Engineer: The target is the Veg protein from Clostridium: MELNKTIATIKKDIQNHLGEKVTLKANGGRKKILVNDGVIESVHPSIFVVRLENDTQRTVTYSYSDVLTKTVLLYYPV

The starting minibinder is: MSKEELVEILDKIYEIFDEILFKNIERYLKKNPGASEEELQRFYMKVSIKQHEKFEVIEEELMRRFEEDNQ

Predicted structure:
């Protein structure tokens, strides 16, 4: 199964954008789409943390598997 | 306990969720060997969305207890 290799690629890509701006589009269930702009604040073995631009006291946390399953989509500004 | 230690705990919790997700994927593939990539993707997303919802509840509770212990 190639899922572990794909997770490693996703993690590497996110790690390369540590400290950079990202837009998160997440499926929040019941066909809700949650859109947040933030900065990738930390990268860990299974999860990464994004600090929100509109409320810097708040962070959101996702796993690399959430990216793999497209539960959350990441968009990096140019 | 530090904030960094809290994040490490959350990371380990999601590692377990990943193991559960991959086991569910494996089980689904065995039961549905002719499934299209689109059908597989919908199944993976459905499981992942539910797991992330549970993670958010756990994260919120642990953060709340962490803040209470540090008051």
């Amino acid at each position: 199964m190639e899922l572990n290799k794909t997770i490693a690629t996703i993690k590497k890509d996110i790690q390369n954008h540590l400290g950079e701006k990202v837009t998160l589009k997440a499926n929040g269930g019941r066909k809700k789409i949650l859109v947040n702009d933030g900065v990738i604040e930390s990268v860990h073995p299974s999860i990464f943390v994004v600090r929100l631009e509109n409320d810097t006291q708040r962070t959101v946390t996702y796993s690399y598997s959430d990216v793999l399953t497209k539960t959350v989509l990441l968009y990096y500004p140019v | 306990m530090s904030k960094e230690e809290l994040v490490e705990i959350l990371d380990k919790i999601y590692e377990i969720f990943d193991e559960i997700l991959f086991k569910n994927i494996e089980r689904y593939l065995k039961k549905n060997p002719g499934a299209s990539e689109e059908e597989l993707q919908r199944f993976y997303m459905k499981v992942s969305i539910k797991q992330h919802e549970k993670f958010e509840v756990i994260e919120e509770e642990l953060m709340r207890r962490f803040e209470e212990d540090n008051q």

Analyst: All structures and binding effects discussed here are predicted, not measured.

Engineer: What happens with binder mutations Glu15 to Lys, Arg42 to Lys, His52 to Arg and Met63 to Arg?

Analyst: His52 rests against target Tyr62 and hydrogen-bonds to Asp66; the others make little or no contact. The rank is essentially unchanged. Arg52 forms a salt bridge with target Asp66 and Arg63 hydrogen-bonds to Thr59, without net benefit, so the starting design remains the incumbent.

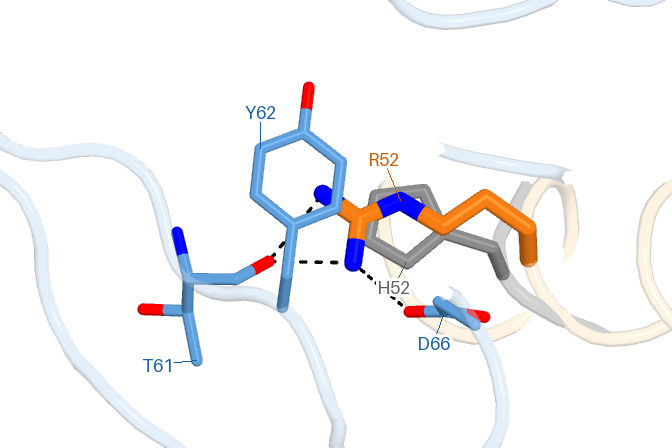
His52 to Arg beside target Thr61, Tyr62 and Asp66, with the old side chain gray, the new orange and the target blue. Throughout, dashed lines are the polar contacts of just the one model drawn; the discussion ignores those that don't recur across predictions.

Engineer: And Val7 to His, Leu21 to His, Met45 to Gln and Ser48 to His?

Analyst: Val7 touches target His44, Leu21 grazes Ser65 and Thr69, Met45 meets Lys70, and Ser48 hydrogen-bonds to Asp66, Thr69 and Thr71. This variant ranks far lower, with no reliable binding pose. Histidine may crowd position 48.

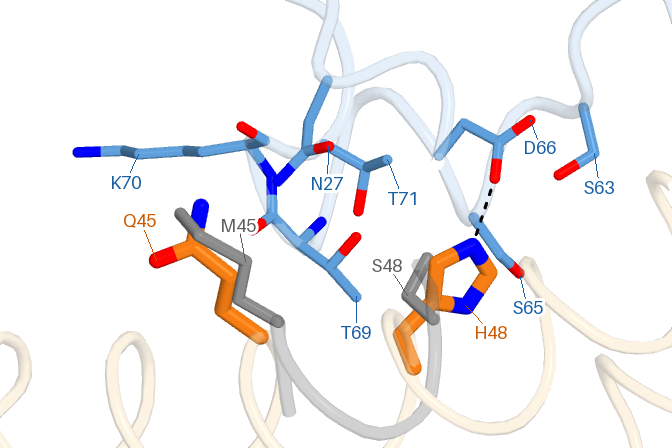
Ser48 to His and Met45 to Gln near target Asp66, Thr69 and Lys70.

Engineer: What about Asp18 to Glu, Ser48 to Phe and His52 to Tyr?

Analyst: Asp18 hydrogen-bonds to target Ser65, and the other two to Asp66. Predicted affinity is far lower, and the pose is uncertain. Bulk at 48 is again a suspect, though it is not isolated.

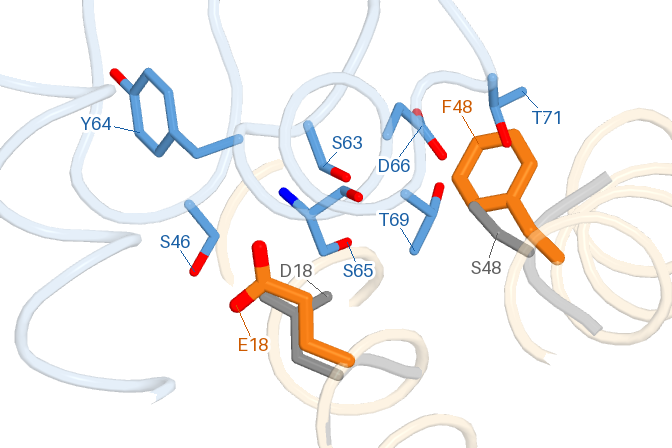
Ser48 to Phe and Asp18 to Glu, overlaid on the incumbent's pose near target Ser65, Asp66 and Thr69.

Engineer: Asp11 to Leu, Tyr44 to Ser, Met45 to Asp and Phe55 to Ser?

Analyst: Asp11 hydrogen-bonds to the target backbone at Ser46 and Ile47; the others touch Thr69, Lys70 and Thr61, respectively. The variant ranks far lower and cannot be placed confidently. Losing aspartate's hydrogen bonds and the packing of the larger side chains could both matter.

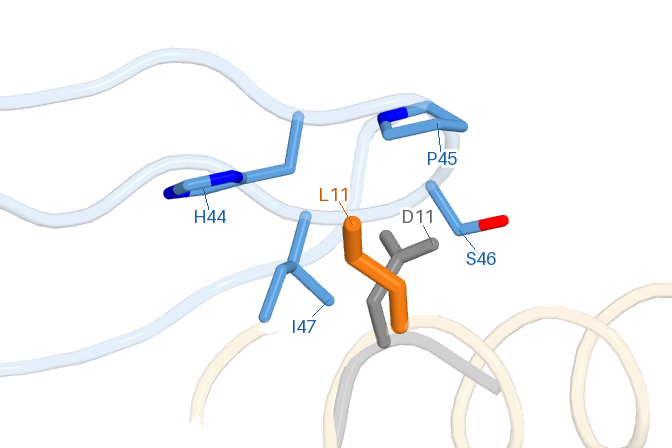
Asp11 to Leu, overlaid on the incumbent's pose beside target His44 through Ile47.

Engineer: How does Glu59 to Thr fare alone?

Analyst: Glu59 hydrogen-bonds to target Thr61. Predicted affinity stays about level. Threonine makes no lasting contact, suggesting that bond is dispensable.

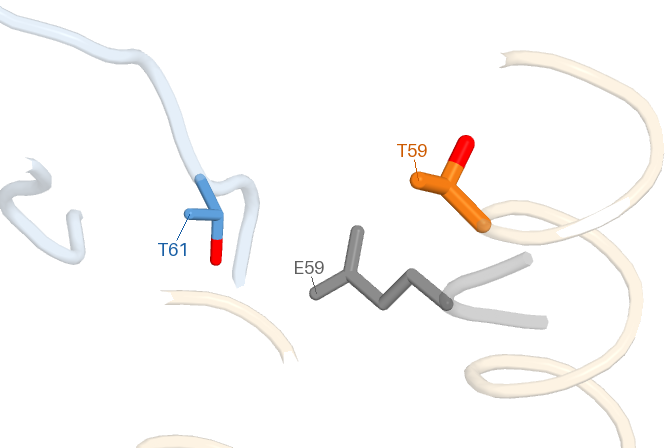
Glu59 to Thr beside target Thr61.

Engineer: And Glu15 to Asp, Phe22 to Leu, Phe55 to Tyr and Glu59 to Lys?

Analyst: Glu15 brushes target Ser46, Phe22 lies against Leu3, and Phe55 and Glu59 meet Thr61. This combination ranks far lower. Tyr55 keeps its contact, but Leu22 only grazes target Leu3 and Lys59 loses the hydrogen bond. Weaker hydrophobic packing at 22 is a plausible cause.

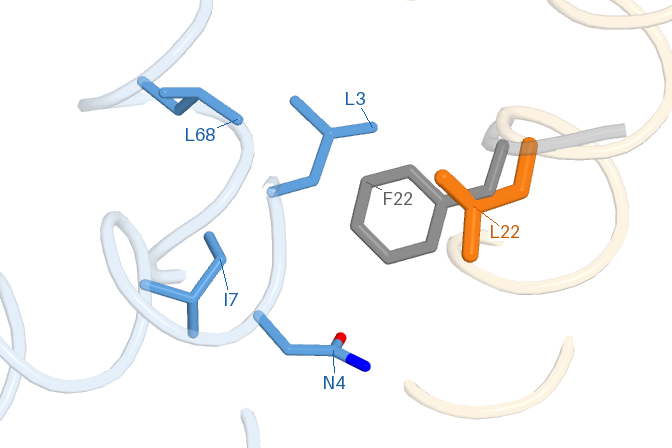
Phe22 to Leu near target Leu3 and Ile7.

Engineer: What of Asp11 to Met, Leu29 to Gln and His52 to Tyr?

Analyst: Asp11 holds the target's Pro45 to Ile47 loop, His52 meets Tyr62 and Asp66, and Leu29 has no steady partner. Predicted affinity is much lower, and no dependable pose emerges. Methionine cannot supply aspartate's hydrogen bonds, though Tyr52 may also contribute.

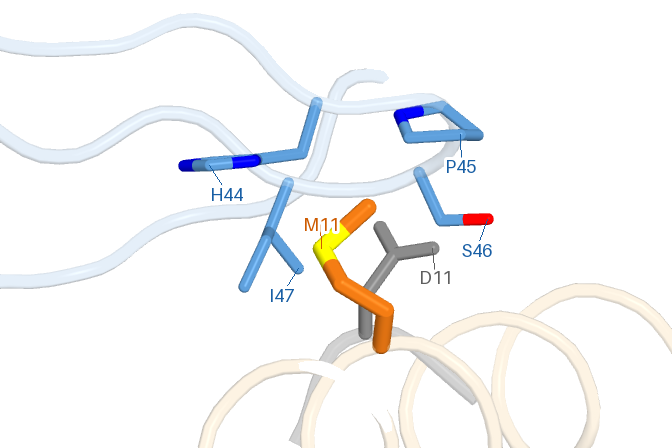
Asp11 to Met, overlaid on the incumbent's pose beside target Ser46 and Ile47.

Engineer: Phe22 to Asn, Met45 to Ala and Phe55 to Gln?

Analyst: These lie against target Leu3, Lys70 and Thr61, respectively. The variant ranks far lower. Its placement is unresolved, but removing so much nonpolar surface probably costs packing.

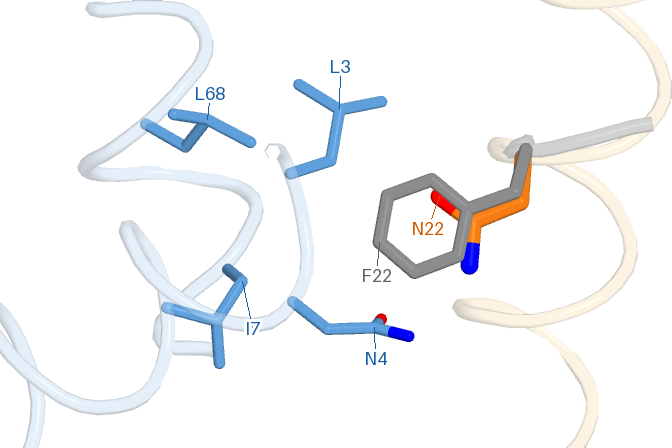
Phe22 to Asn, overlaid on the incumbent's pose near target Leu3 and Ile7.

Engineer: How about Tyr14 to Gln, Glu15 to Asn and Ile49 to Thr?

Analyst: Tyr14 touches target Ile47 and Ser63 and hydrogen-bonds to Asp66; Glu15 skims Ser46, and Ile49 meets Asn27 and Thr71. The rank hardly moves. Gln14 keeps the packing without the bond, and Thr49 makes only faint contact, so these positions seem tolerant.

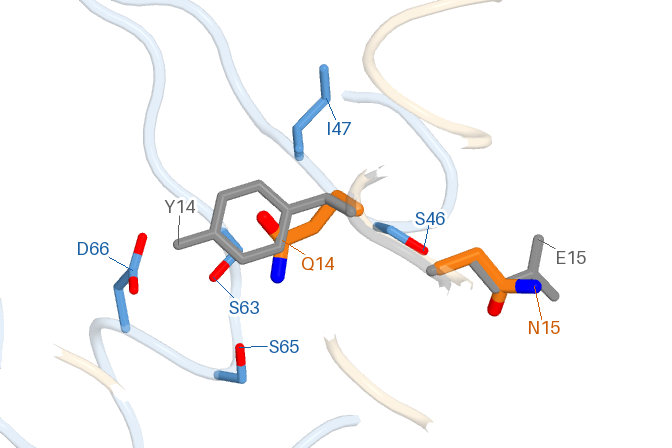
Tyr14 to Gln and Glu15 to Asn near target Ser46, Ile47 and Ser63.

Engineer: What does Ser48 to Gly do?

Analyst: Ser48 hydrogen-bonds to target Asp66, Thr69 and Thr71. The variant ranks higher and becomes the incumbent. Glycine only brushes those residues, while binder Ile49 gains a backbone hydrogen bond with target Thr71. Although glycine usually destabilizes helices, removing the side chain may let this one sit closer.

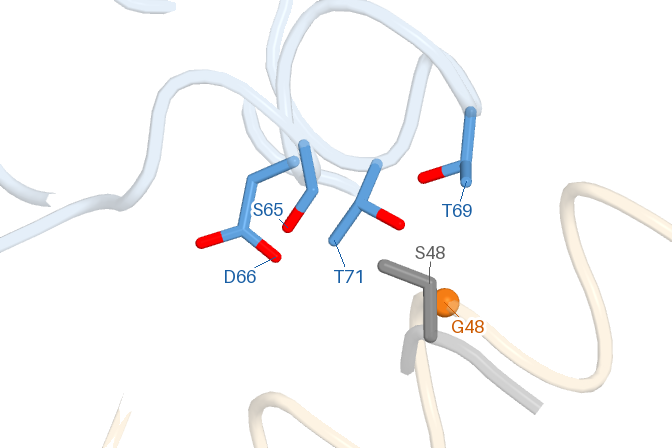
Ser48 to Gly beside target Asp66, Thr69 and Thr71.

Engineer: And Asp11 to Phe, Asp18 to Met and Leu21 to Asp?

Analyst: Asp11 bonds to the target's loop backbone and Asp18 to Ser65, while Leu21 grazes Ser65 and Thr69. Predicted affinity is far lower, with no trustworthy pose. Replacing both aspartates with nonpolar residues likely strands their polar partners.

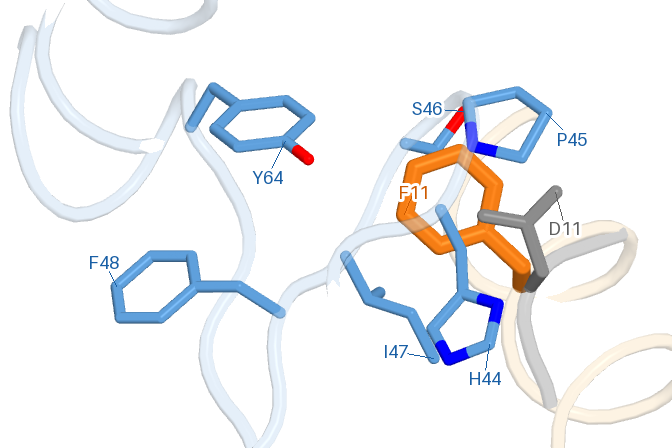
Asp11 to Phe, overlaid on the incumbent's pose near target Pro45, Ser46 and Ile47.

Engineer: Val7 to Ile, Tyr14 to Arg and His52 to Gly?

Analyst: Val7 touches target His44; Tyr14 and His52 both hydrogen-bond to Asp66. This ranks about even with the incumbent, which stays. Ile7 also reaches target Val49, and Arg14 gains a hydrogen bond to Ser65 and a salt bridge with Asp66. Gly52 loses contact, perhaps cancelling those gains.

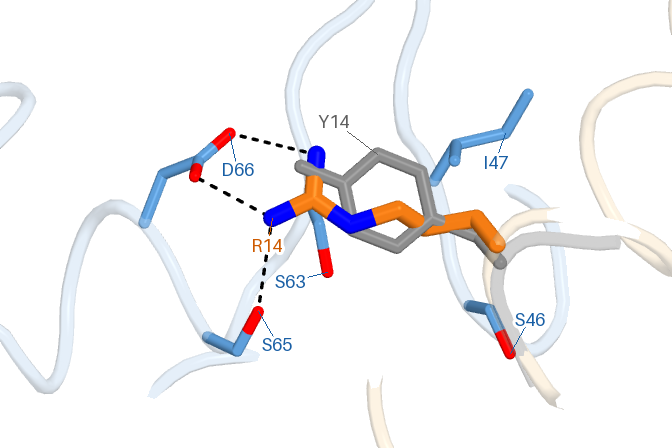
Tyr14 to Arg near target Ser65 and Asp66.

Engineer: What about Lys3 to Phe, Tyr14 to Arg, Tyr44 to Met and His52 to Arg?

Analyst: Lys3 has no steady partner, Tyr44 touches target Thr69, and Tyr14 and His52 share Asp66. Predicted affinity is higher, and all four mutations carry forward. Phe3 meets target Thr59, Met44 contacts Met1, Leu68 and Thr69, and both arginines form salt bridges with Asp66. Positive charge around that carboxylate may help, but no single mutation can be credited.

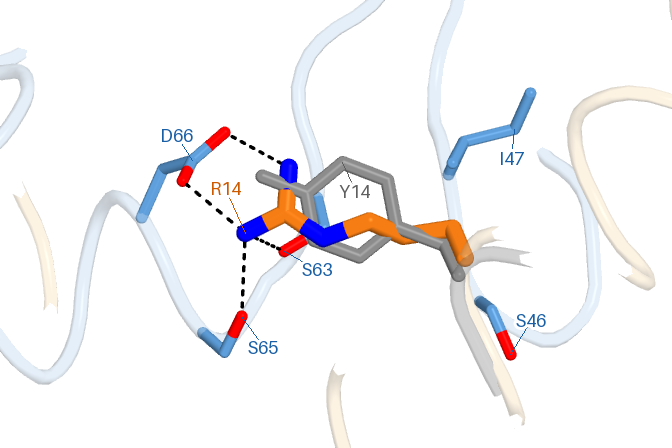
Tyr14 to Arg beside target Ile47, Ser63, Ser65 and Asp66.

Engineer: And Glu15 to Met, Glu60 to Ala and Met63 to Arg?

Analyst: Glu15 skims target Ser46, Met63 skims Thr59, and Glu60 makes no lasting contact. The variant ranks higher and takes over as incumbent. Met15 touches only lightly and Ala60 stays clear, while Arg63 hydrogen-bonds to the side chain and backbone of target Thr59. Those bonds may help, though Arg63 also appears in the first variant without a net gain.

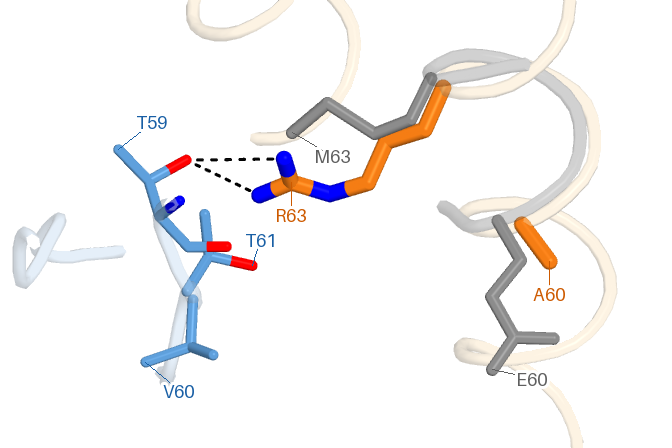
Met63 to Arg and Glu60 to Ala near target Thr59, Val60 and Thr61.

Engineer: How do Arg14 to His, Leu29 to Phe, Gln41 to Met and Arg52 to Met fare?

Analyst: Arg14 bonds to target Ser65 and Asp66, Leu29 grazes Met1, Gln41 hydrogen-bonds to the Thr69 backbone, and Arg52 lies against Tyr62. The set ranks lower. Phe29 and Met52 add packing and His14 bonds to target Ser63, but losing Arg14's salt bridge and Gln41's hydrogen bond may outweigh that.

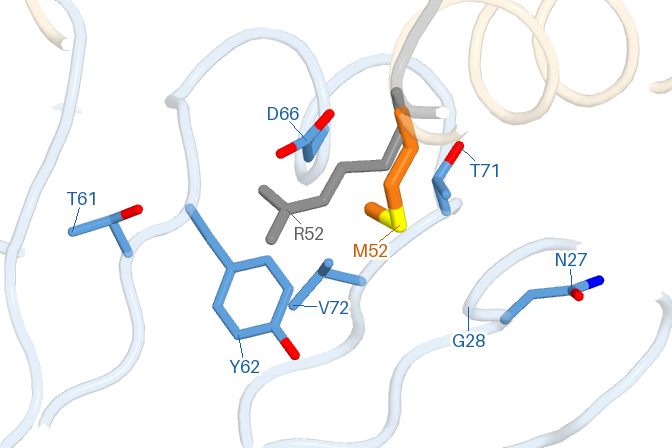
Arg52 to Met near target Tyr62, Asp66 and Thr71.

Engineer: What about Asp11 to Val alone?

Analyst: Asp11 sits against target Pro45 and hydrogen-bonds to the backbone of Ser46 and Ile47. Predicted affinity is lower. Valine still nestles against the loop, with a backbone hydrogen bond to target Ser46, but the Ile47 bond is gone. Nonpolar contact apparently cannot replace the carboxylate.

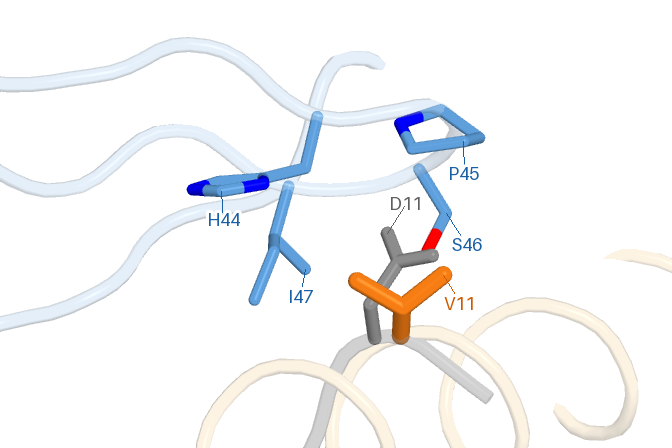
Asp11 to Val beside target His44 through Ile47.

Engineer: Which design is best overall?

Analyst: The incumbent carrying Phe3, Arg14, Met15, Met44, Gly48, Arg52, Ala60 and Arg63. It ranks far higher than the start, with a confidently predicted interface: MSFEELVEILDKIRMIFDEILFKNIERYLKKNPGASEEELQRFMMKVGIKQREKFEVIEAELRRRFEEDNQ

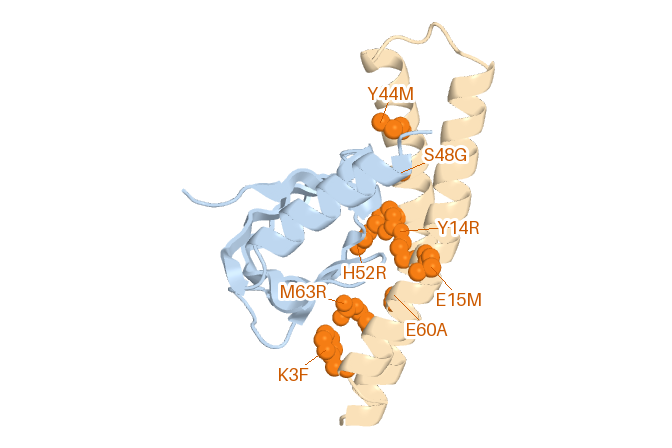
The whole final complex, with the target pale blue, the binder pale orange and side chains that differ from the start as orange spheres.

Engineer: What does this target want from a binder?

Analyst: On the binder's first helix, the predictions favor Asp11 for hydrogen bonds to the target backbone at Ser46 and Ile47; every variant with a nonpolar residue there ranks lower. With evidence only from combined mutations, they also favor a large hydrophobic residue like Phe22 against target Leu3 and Ile7, Asp18 bonding to target Ser63 and Ser65, and Arg14 paired with target Asp66, although position 14 seems to tolerate glutamine.

On the second helix, the clearest preference is glycine at 48, facing target Asp66, Thr69 and Thr71. Less certainly, the predictions favor Arg52 against target Tyr62 and hydrogen-bond donors at 41 and 63, reaching target Thr69 and Thr59. They argue against bulk at 48, giving up the carboxylate at 11, and smaller or polar replacements for Phe22.